# Nanobody binding to a stress-response A/B barrel domain-containing protein

Target, a bacterial stress-response A/B barrel domain-containing protein: MRYICALLLASLLAGCATTQTKQPPKENAMIVHSVFFKLKHDKGSPAETGFLEKAAGLASIPGVGNFQVLKETSPKNHFAFGLSMEFADQAAYDGYNNHPEHVAFVQDIWLNEVEDFQEIDYVPLVK

Starting nanobody, numbered sequentially along its chain: EVQLVESGGGLVQAGGSLRLSCVASGIITDSNQMAWYRQPPGNERDWVATILNVVTKYADSVKGRFTVSRDNAKNTLYLQMNSLEPEDTATYYCWDNYRKIWGQGTLVTVSS

Predicted starting complex, target first:
């Protein structure tokens, strides 16, 4: 195959090699998983703190990145808290969802103690 | 406005099976906590089963006999009811915890 790089004289072809002006589309996109929630527990109670500590334990599940437990600062809704985390791809996210520690947390803690919540998942629109 | 419509109720003999469906007019996802409740004649509405993501949870009276599931592509929640007993006679309601909405209910009558 003939080299067409614009580099040297031939760099034309090297220039063509450097013409990777567009990277191929990523097959796997990072996923940002966001959860906003209101607890059944009284504000400031030990049970509220206990829940947040148990939720923080989810950070140790393989594949979880940039995990945060968040507190709402603006009174625009009734979700006092949030969780934010990142997954390298859908396989990592599915692994998290099916992980025994996550399943137990949802079954034994979340379903009992959360009054209301919403989830939104994102991928970066542009790198 | 999203609506929930239950179907699949009817008259069945004890020991029989029914599958209830709850079709949502809007999108449902694994993130939607959804549930089945039932109201026996002259009684309060009782919790039956809950589904959230891959997790299901059941009232003790139906464990091993009832299975909750969903098909998000069809915006549909299911309740498979096996080994039905006369005590299962009730109007069955679908509940969407995200939207805080009820379906209209579907009547199940189990004859002995």
């Amino acid at each position: 195959m003939r080299y067409i790089c614009a580099l040297l004289l031939a760099s034309l072809l090297a220039g063509c090699a450097t013409t990777q002006t567009k990277q191929p589309p990523k097959e796997n996109a990072m996923i940002v998983h966001s959860v906003f929630f209101k607890l059944k527990h009284d504000k400031g109670s030990p049970a509220e703190t206990g829940f947040l500590e148990k939720a923080a334990g989810l950070a140790s599940i393989p594949g979880v990145g940039n995990f945060q437990v968040l507190k709402e600062t603006s009174p625009k809704n009734h979700f006092a808290f949030g969780l934010s985390m990142e997954f390298a791809d859908q396989a990592a996210y599915d692994g998290y969802n099916n992980h025994p520690e996550h399943v137990a947390f949802v079954q034994d803690i979340w379903l009992n103690e959360v009054e209301d919540f919403q989830e939104i998942d994102y991928v970066p629109l542009v790198k | 406005e999203v609506q929930l419509v239950e179907s699949g109720g009817g008259l069945v003999q004890a020991g029989g099976s029914l599958r209830l469906s709850c079709v949502a007019s809007g999108i449902i996802t694994d993130s939607n906590q959804m549930a089945w409740y039932r109201q026996p004649p002259g009684n309060e509405r009782d919790w039956v089963a809950t589904i959230l993501n891959v997790v299901t949870k059941y009232a003790d009276s139906v464990k091993g006999r009832f299975t909750v599931s969903r098909d998000n592509a069809k915006n549909t929640l299911y309740l498979q009811m096996n080994s039905l007993e006369p005590e299962d006679t009730a109007t069955y309601y679908c509940w969407d915890n995200y939207r805080k909405i009820w379906g209209q209910g579907t009547l199940v009558t189990v004859s002995s």

Every structure, gain, loss and neutral effect described here is computed rather than measured.

## CDR2 and the target's helical surface

Trial 1 makes the edit L52Q in CDR2, where the binder's leucine rests against target V106, L111 and F117. With this edit, the complex is predicted to be less stable, and the starting sequence remains the working design. No reliable binding geometry emerges, but a polar amide is probably a poor match for this hydrophobic patch.

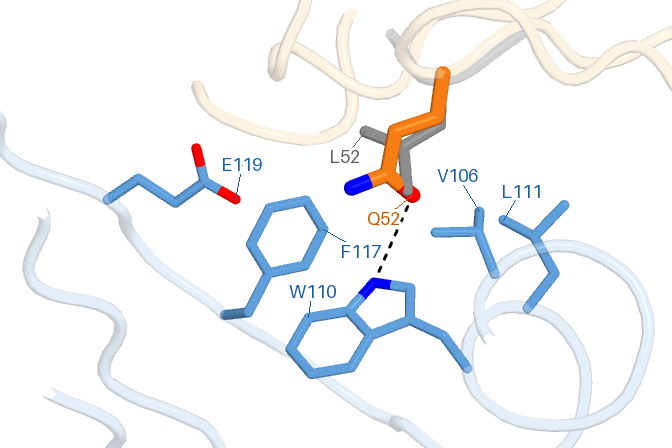
L52Q beside target V106, L111 and F117, with the old side chain in gray, the new one in orange and target residues in blue. The close-ups each come from a single predicted structure, whose polar contacts are dashed; the text counts only contacts that most of the models share.

Trial 2, L52P+Y98N, replaces the same leucine along with a CDR3 tyrosine that lies against target Q118. The variant is expected to bind far less tightly than the working design, and its placement is uncertain. Proline may distort CDR2 and cover less of the patch, though the two edits cannot be separated here.

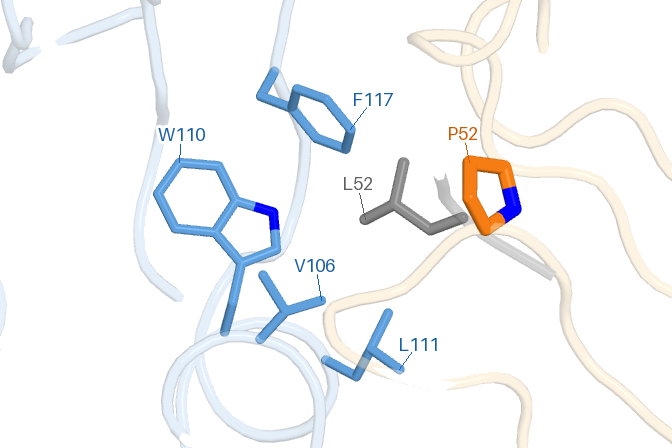
L52P near target V106, L111 and F117, with the variant superimposed on the earlier design's pose.

Trial 3 is L52F+N53Q+T56A. Next to the leucine, binder N53 hydrogen-bonds to target N97, while T56 only grazes target Q107. In the prediction, these edits render the binder about as sticky as before, and they are not carried forward. F52 keeps the leucine's partners and adds target W110, Q53 loses the hydrogen bond, and A56 makes no lasting contact. Extra hydrophobic packing may offset the lost polar interaction.

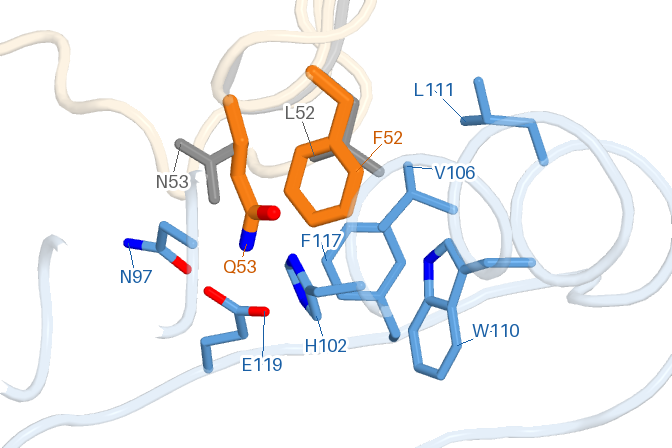
L52F and N53Q among target N97, V106, W110, L111 and F117.

Trial 4, V55L+K57F, alters a CDR2 valine nestled against target V103, V106 and Q107, and a lysine that hydrogen-bonds to target N112. Carrying both edits, the binder is predicted to attach far less firmly. The new contacts are unresolved, but phenylalanine cannot supply the lysine's hydrogen bond, and leucine may crowd the helix.

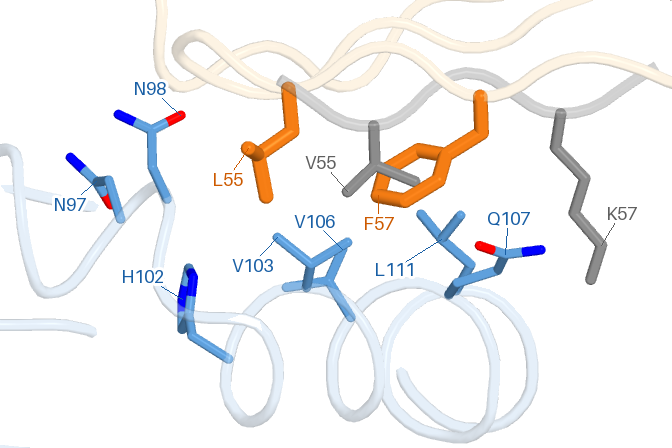
V55L and K57F near target V103, V106, Q107 and L111.

Trial 5 changes that helix-facing valine alone, with V55Q. In the model, this appears to leave the binder much worse at binding, with no dependable placement. A longer, polar side chain plausibly fits badly against target V103 and V106.

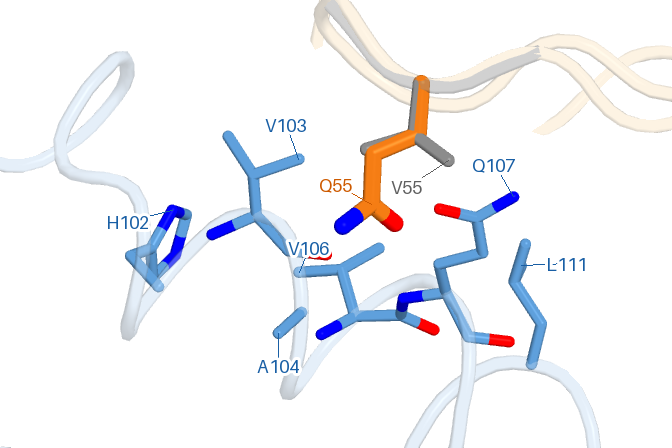
V55Q near target V103, V106 and Q107, overlaid on the earlier design's pose.

Trial 6, T50F+T56D, replaces CDR2 threonines that only brush target L111 and Q107, respectively. In predicted binding, the variant is far inferior to the working design. No trustworthy structure explains the loss, although a bulky ring or a new negative charge could be hard to accommodate even at the rim of an interface.

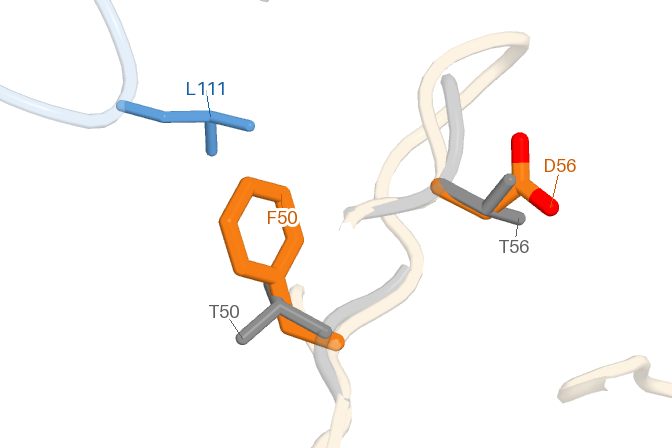
T50F and T56D with target L111, overlaid on the earlier design's pose.

Trial 7, T56S+K57Y+Y98N, affects the binder's light touch on target Q107, its hydrogen bond to N112 and its packing against Q118. If the binder acquires these edits, the complex is expected to be much less stable. Its geometry is uncertain. As in trial 4, an aromatic ring replaces K57, which casts suspicion on that change without isolating it.

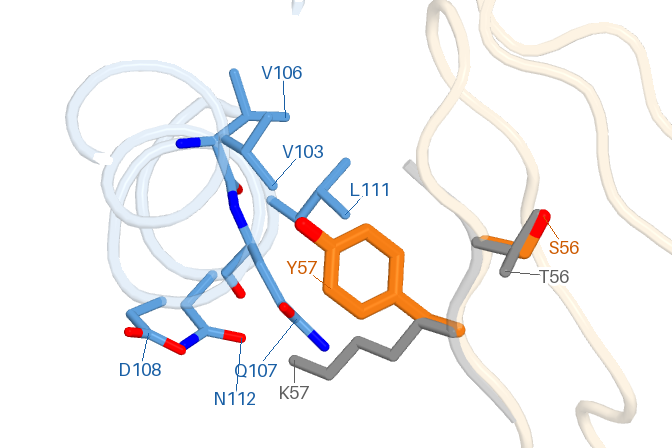
K57Y and T56S near target Q107, L111 and N112, overlaid on the earlier design's pose.

## Around the hydrophobic patch

Trial 8 makes the CDR1 edit Q33T, where glutamine lies against target L111 and F117. The variant is predicted to bind less tightly than the working design. Its contacts cannot be assigned, but threonine may be too short to reach the surface that glutamine covers.

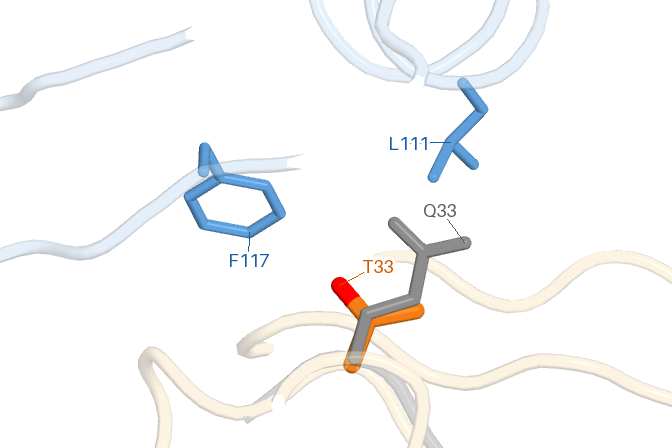
Q33T beside target L111 and F117, overlaid on the earlier design's pose.

Trial 9, V55M, returns to the valine facing target V103, V106 and Q107. As modelled, the edit renders the binder far less sticky and leaves its position unsettled. Since methionine is nonpolar, polarity alone is unlikely to explain the losses at this site, and size or shape probably matters.

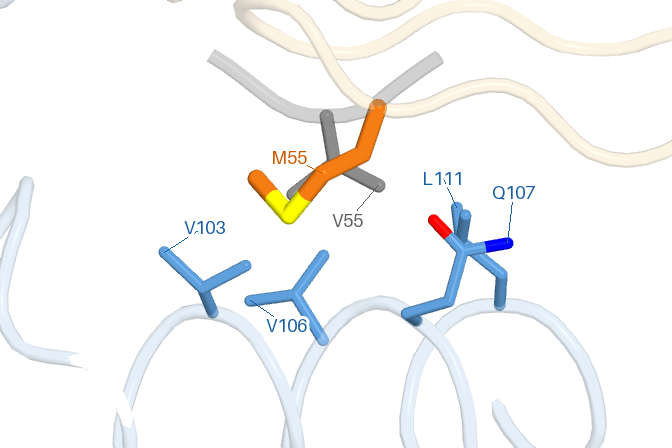
V55M beside target V103, V106, Q107 and L111.

Trial 10, L52F+V54N+T56V, changes the leucine on the hydrophobic patch and two peripheral CDR2 residues: V54 skims target N97, N98 and V103, and T56 skims target Q107. With these edits, the binder is expected to attach less firmly. No clear pose shows why. L52F also appears in the neutral trial 3, so the difference may lie in its companions.

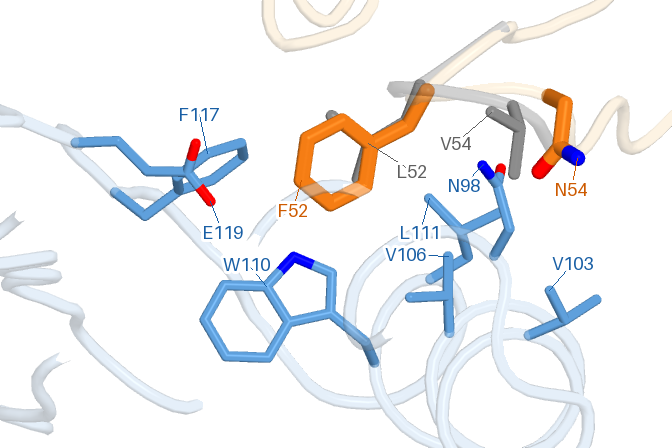
L52F and V54N near target N98, V103, V106, W110 and F117.

Trial 11, V55I, adds a single methylene group to the valine seated on the target helix. In the model, this leaves the binder much worse at binding, without a well-defined complex. Isoleucine preserves both hydrophobicity and β-branching, so the likeliest reading is a site with little spare room. Every replacement tried here is larger than valine.

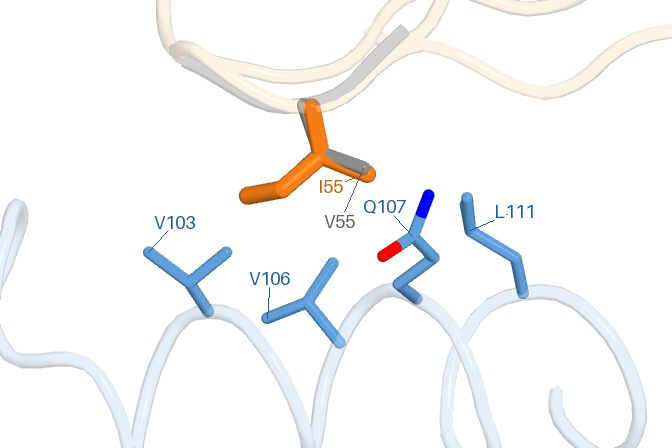
V55I beside target V103, V106, Q107 and L111.

## The target strand from E115 to E119

Trial 12, Q33M+K100R, replaces the glutamine on target L111 and F117 and a CDR3 lysine that forms a salt bridge with target D116. In computed binding, the variant is far inferior to the working design, and no reliable contacts explain it. Arginine retains the positive charge, so its shape or the loss of the glutamine amide may be responsible.

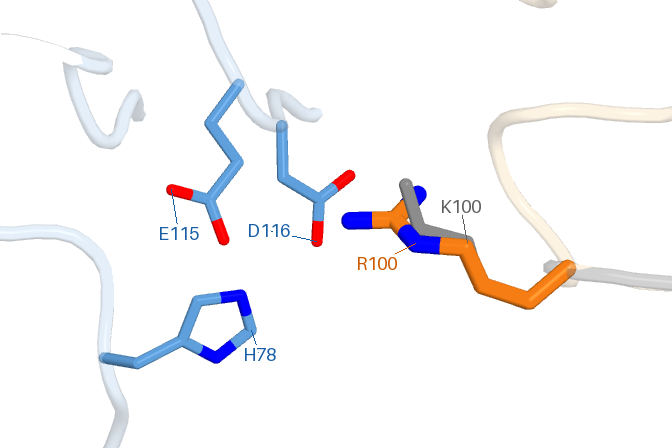
K100R near target H78, E115 and D116, overlaid on the earlier design's pose.

Trial 13 is T56G+N97L+Y98W. Binder T56 grazes target Q107, the binder's own N97 in CDR3 grazes target E115 and D116, and Y98 leans on target Q118. With these edits, the complex is predicted to be less stable. Its arrangement is unclear, though leucine would seem a poor neighbour for acidic residues, and the larger ring or more flexible CDR2 could contribute.

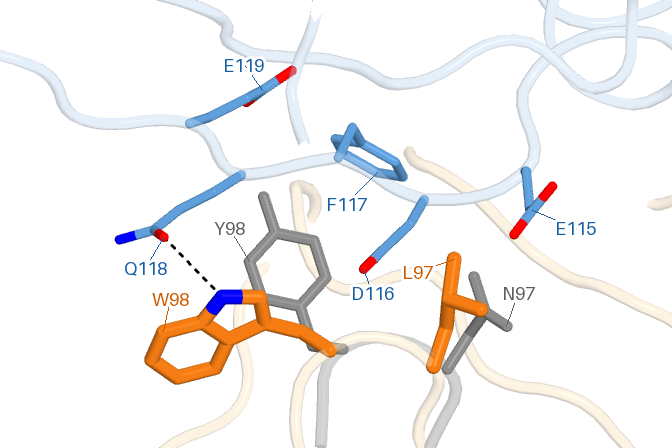
Y98W and N97L along target residues E115 to E119.

Trial 14 is S31G+N53H+Y98R. In CDR1, S31 sits against target E119 and hydrogen-bonds to it, while binder N53 bonds to target N97 and Y98 contacts target Q118. The variant is expected to bind far more tightly, and it replaces the starting sequence as the working design. H53 now packs against and hydrogen-bonds to E119, whereas G31 and R98 make only glancing contact. Histidine may be a better partner for the carboxylate, with glycine making room for it, but the gain cannot be assigned to any single edit.

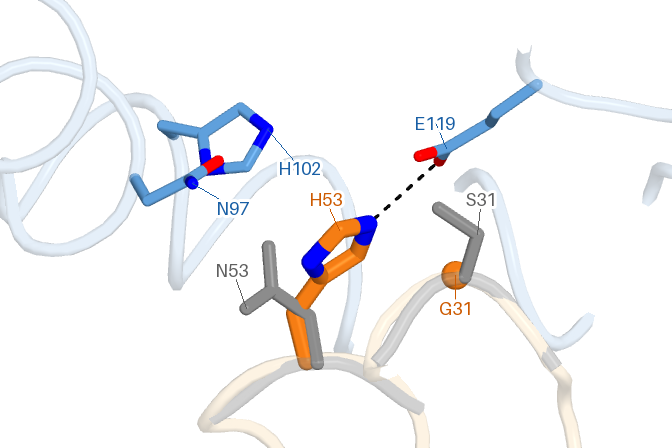
N53H and S31G near target N97, H102 and E119.

Trial 15 is G31N+H53R+K57V. In the working design, G31 brushes target F117 and E119, H53 bonds to E119, and K57 lies along target Q107 and L111 while bonding to N112. In the prediction, the edits render the binder far less sticky, and they are dropped. N31 nevertheless bonds to the E119 backbone, and R53 forms a salt bridge with E119 and hydrogen bonds to target Y93 and N97. V57 keeps the packing but loses the N112 bond, and binder Q33 loses its contact with F117. These losses, or the cost of burying more polar groups, may outweigh the attractive-looking additions.

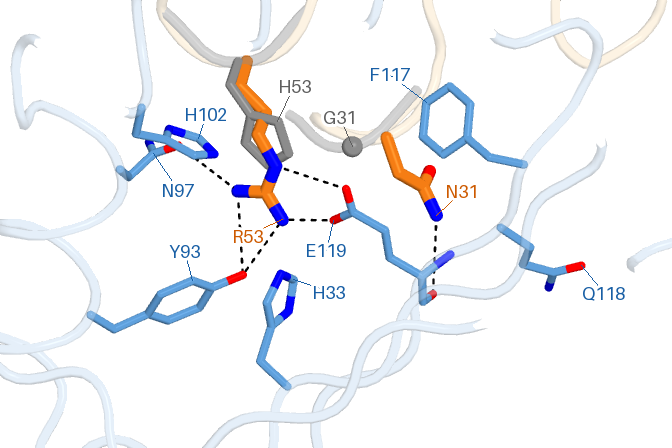
H53R and G31N among target Y93, N97, F117 and E119.

Trial 16, Q33M+R98Y+K100R, changes the glutamine on target L111 and F117 and two residues now only loosely engaged, R98 near target Q118 and K100 near target E115 and D116. Carrying these edits, the binder is predicted to attach far less firmly. Y98 packs against Q118 and bonds to it through its own backbone, and R100 forms a salt bridge with D116, but M33 keeps only F117. Losing L111 could matter, in keeping with trial 8. However, Q33M and K100R occur together both here and in trial 12, so either may carry the cost.

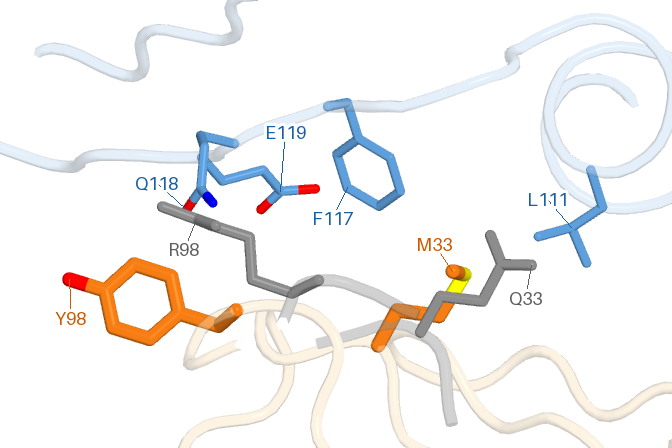
Q33M and R98Y near target L111, F117 and Q118.

Trial 17, V54G+N97K, replaces a binder valine that skims target N97, N98 and V103, and the CDR3 asparagine near target E115 and D116. In the model, the pair appears to leave the binder better at binding, and both edits enter the working design. K97 hydrogen-bonds to the E115 backbone, while G54 has no persistent contact. Binder H53 also gains a bond to target N97, and the backbone of T56 gains one to target Q107. Lysine plausibly suits the acidic strand and glycine may let CDR2 settle, though their shares are unknown.

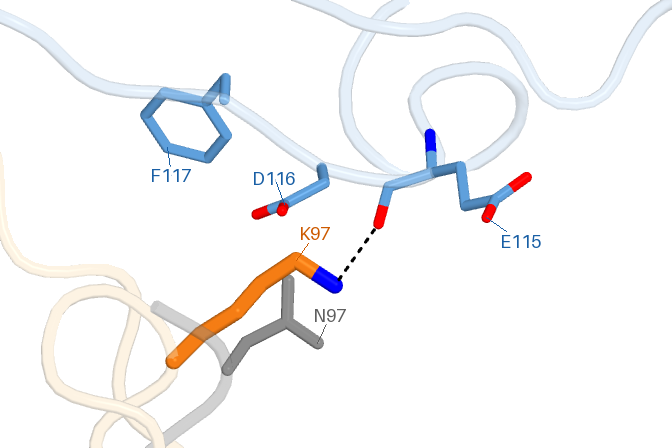
N97K beside target E115, D116 and F117.

Trial 18, R98N, replaces a CDR3 arginine that by now has no stable contact with the target. In predicted binding, the variant is superior to the working design, and the edit is kept. Binder N98 packs against target F117, hydrogen-bonds to that residue's backbone, and uses its own backbone to bond to target Q118. Elsewhere, H53 gains contact with target H102, and the T56 bond to Q107 disappears. A short amide probably suits a close approach to the strand. This suggests that the losses in trials 2 and 7 stem from the edits accompanying Y98N, or that asparagine helps only in the remodelled interface.

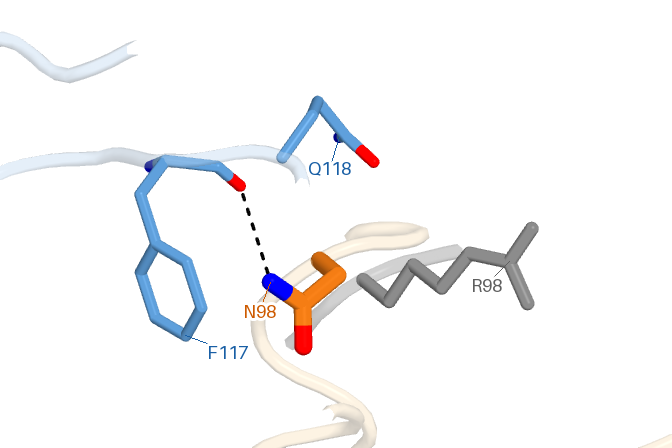
R98N beside target F117 and Q118.

## The interface as a whole

The best design carries S31G+N53H+V54G+N97K+Y98N and is predicted to bind far better than the start, with a confidently modelled interface.

Final sequence: EVQLVESGGGLVQAGGSLRLSCVASGIITDGNQMAWYRQPPGNERDWVATILHGVTKYADSVKGRFTVSRDNAKNTLYLQMNSLEPEDTATYYCWDKNRKIWGQGTLVTVSS

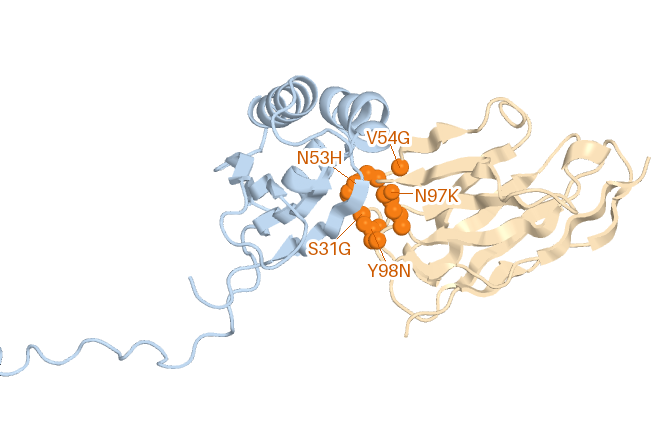
The final complex, with the target in pale blue, the binder in pale orange and side chains that differ from the start as orange spheres.

The predictions favor a closely fitted hydrophobic centre. Binder position 55 prefers valine against target V103, V106 and Q107. Position 52 calls for a sizeable nonpolar side chain on target V106, L111 and F117, with leucine retained and phenylalanine tolerated in one combination. Glutamine at 33 also covers L111 and F117, and lysine at 57 rests on L111 while bonding to target N112.

Along the target's acidic strand, the predictions favor hydrogen-bond donors and well-placed positive charge: histidine at binder position 53 between target E119, N97 and H102, lysine at 97 by the E115 backbone, asparagine at 98 against F117 and Q118, and lysine at 100 opposite D116. Glycines at 31 and 54 accompany the gains, although only the benefit of asparagine over arginine at 98 is isolated.

The clearest changes to avoid are a larger residue at 55, glutamine at 52 and shortening Q33 to threonine. Replacing K57, placing proline at 52, and the pairs T50F+T56D and Q33M+K100R are also disfavored, on the weaker evidence of combined edits. New salt bridges do not ensure better predicted binding when existing contacts around target L111, N112 and F117 are lost.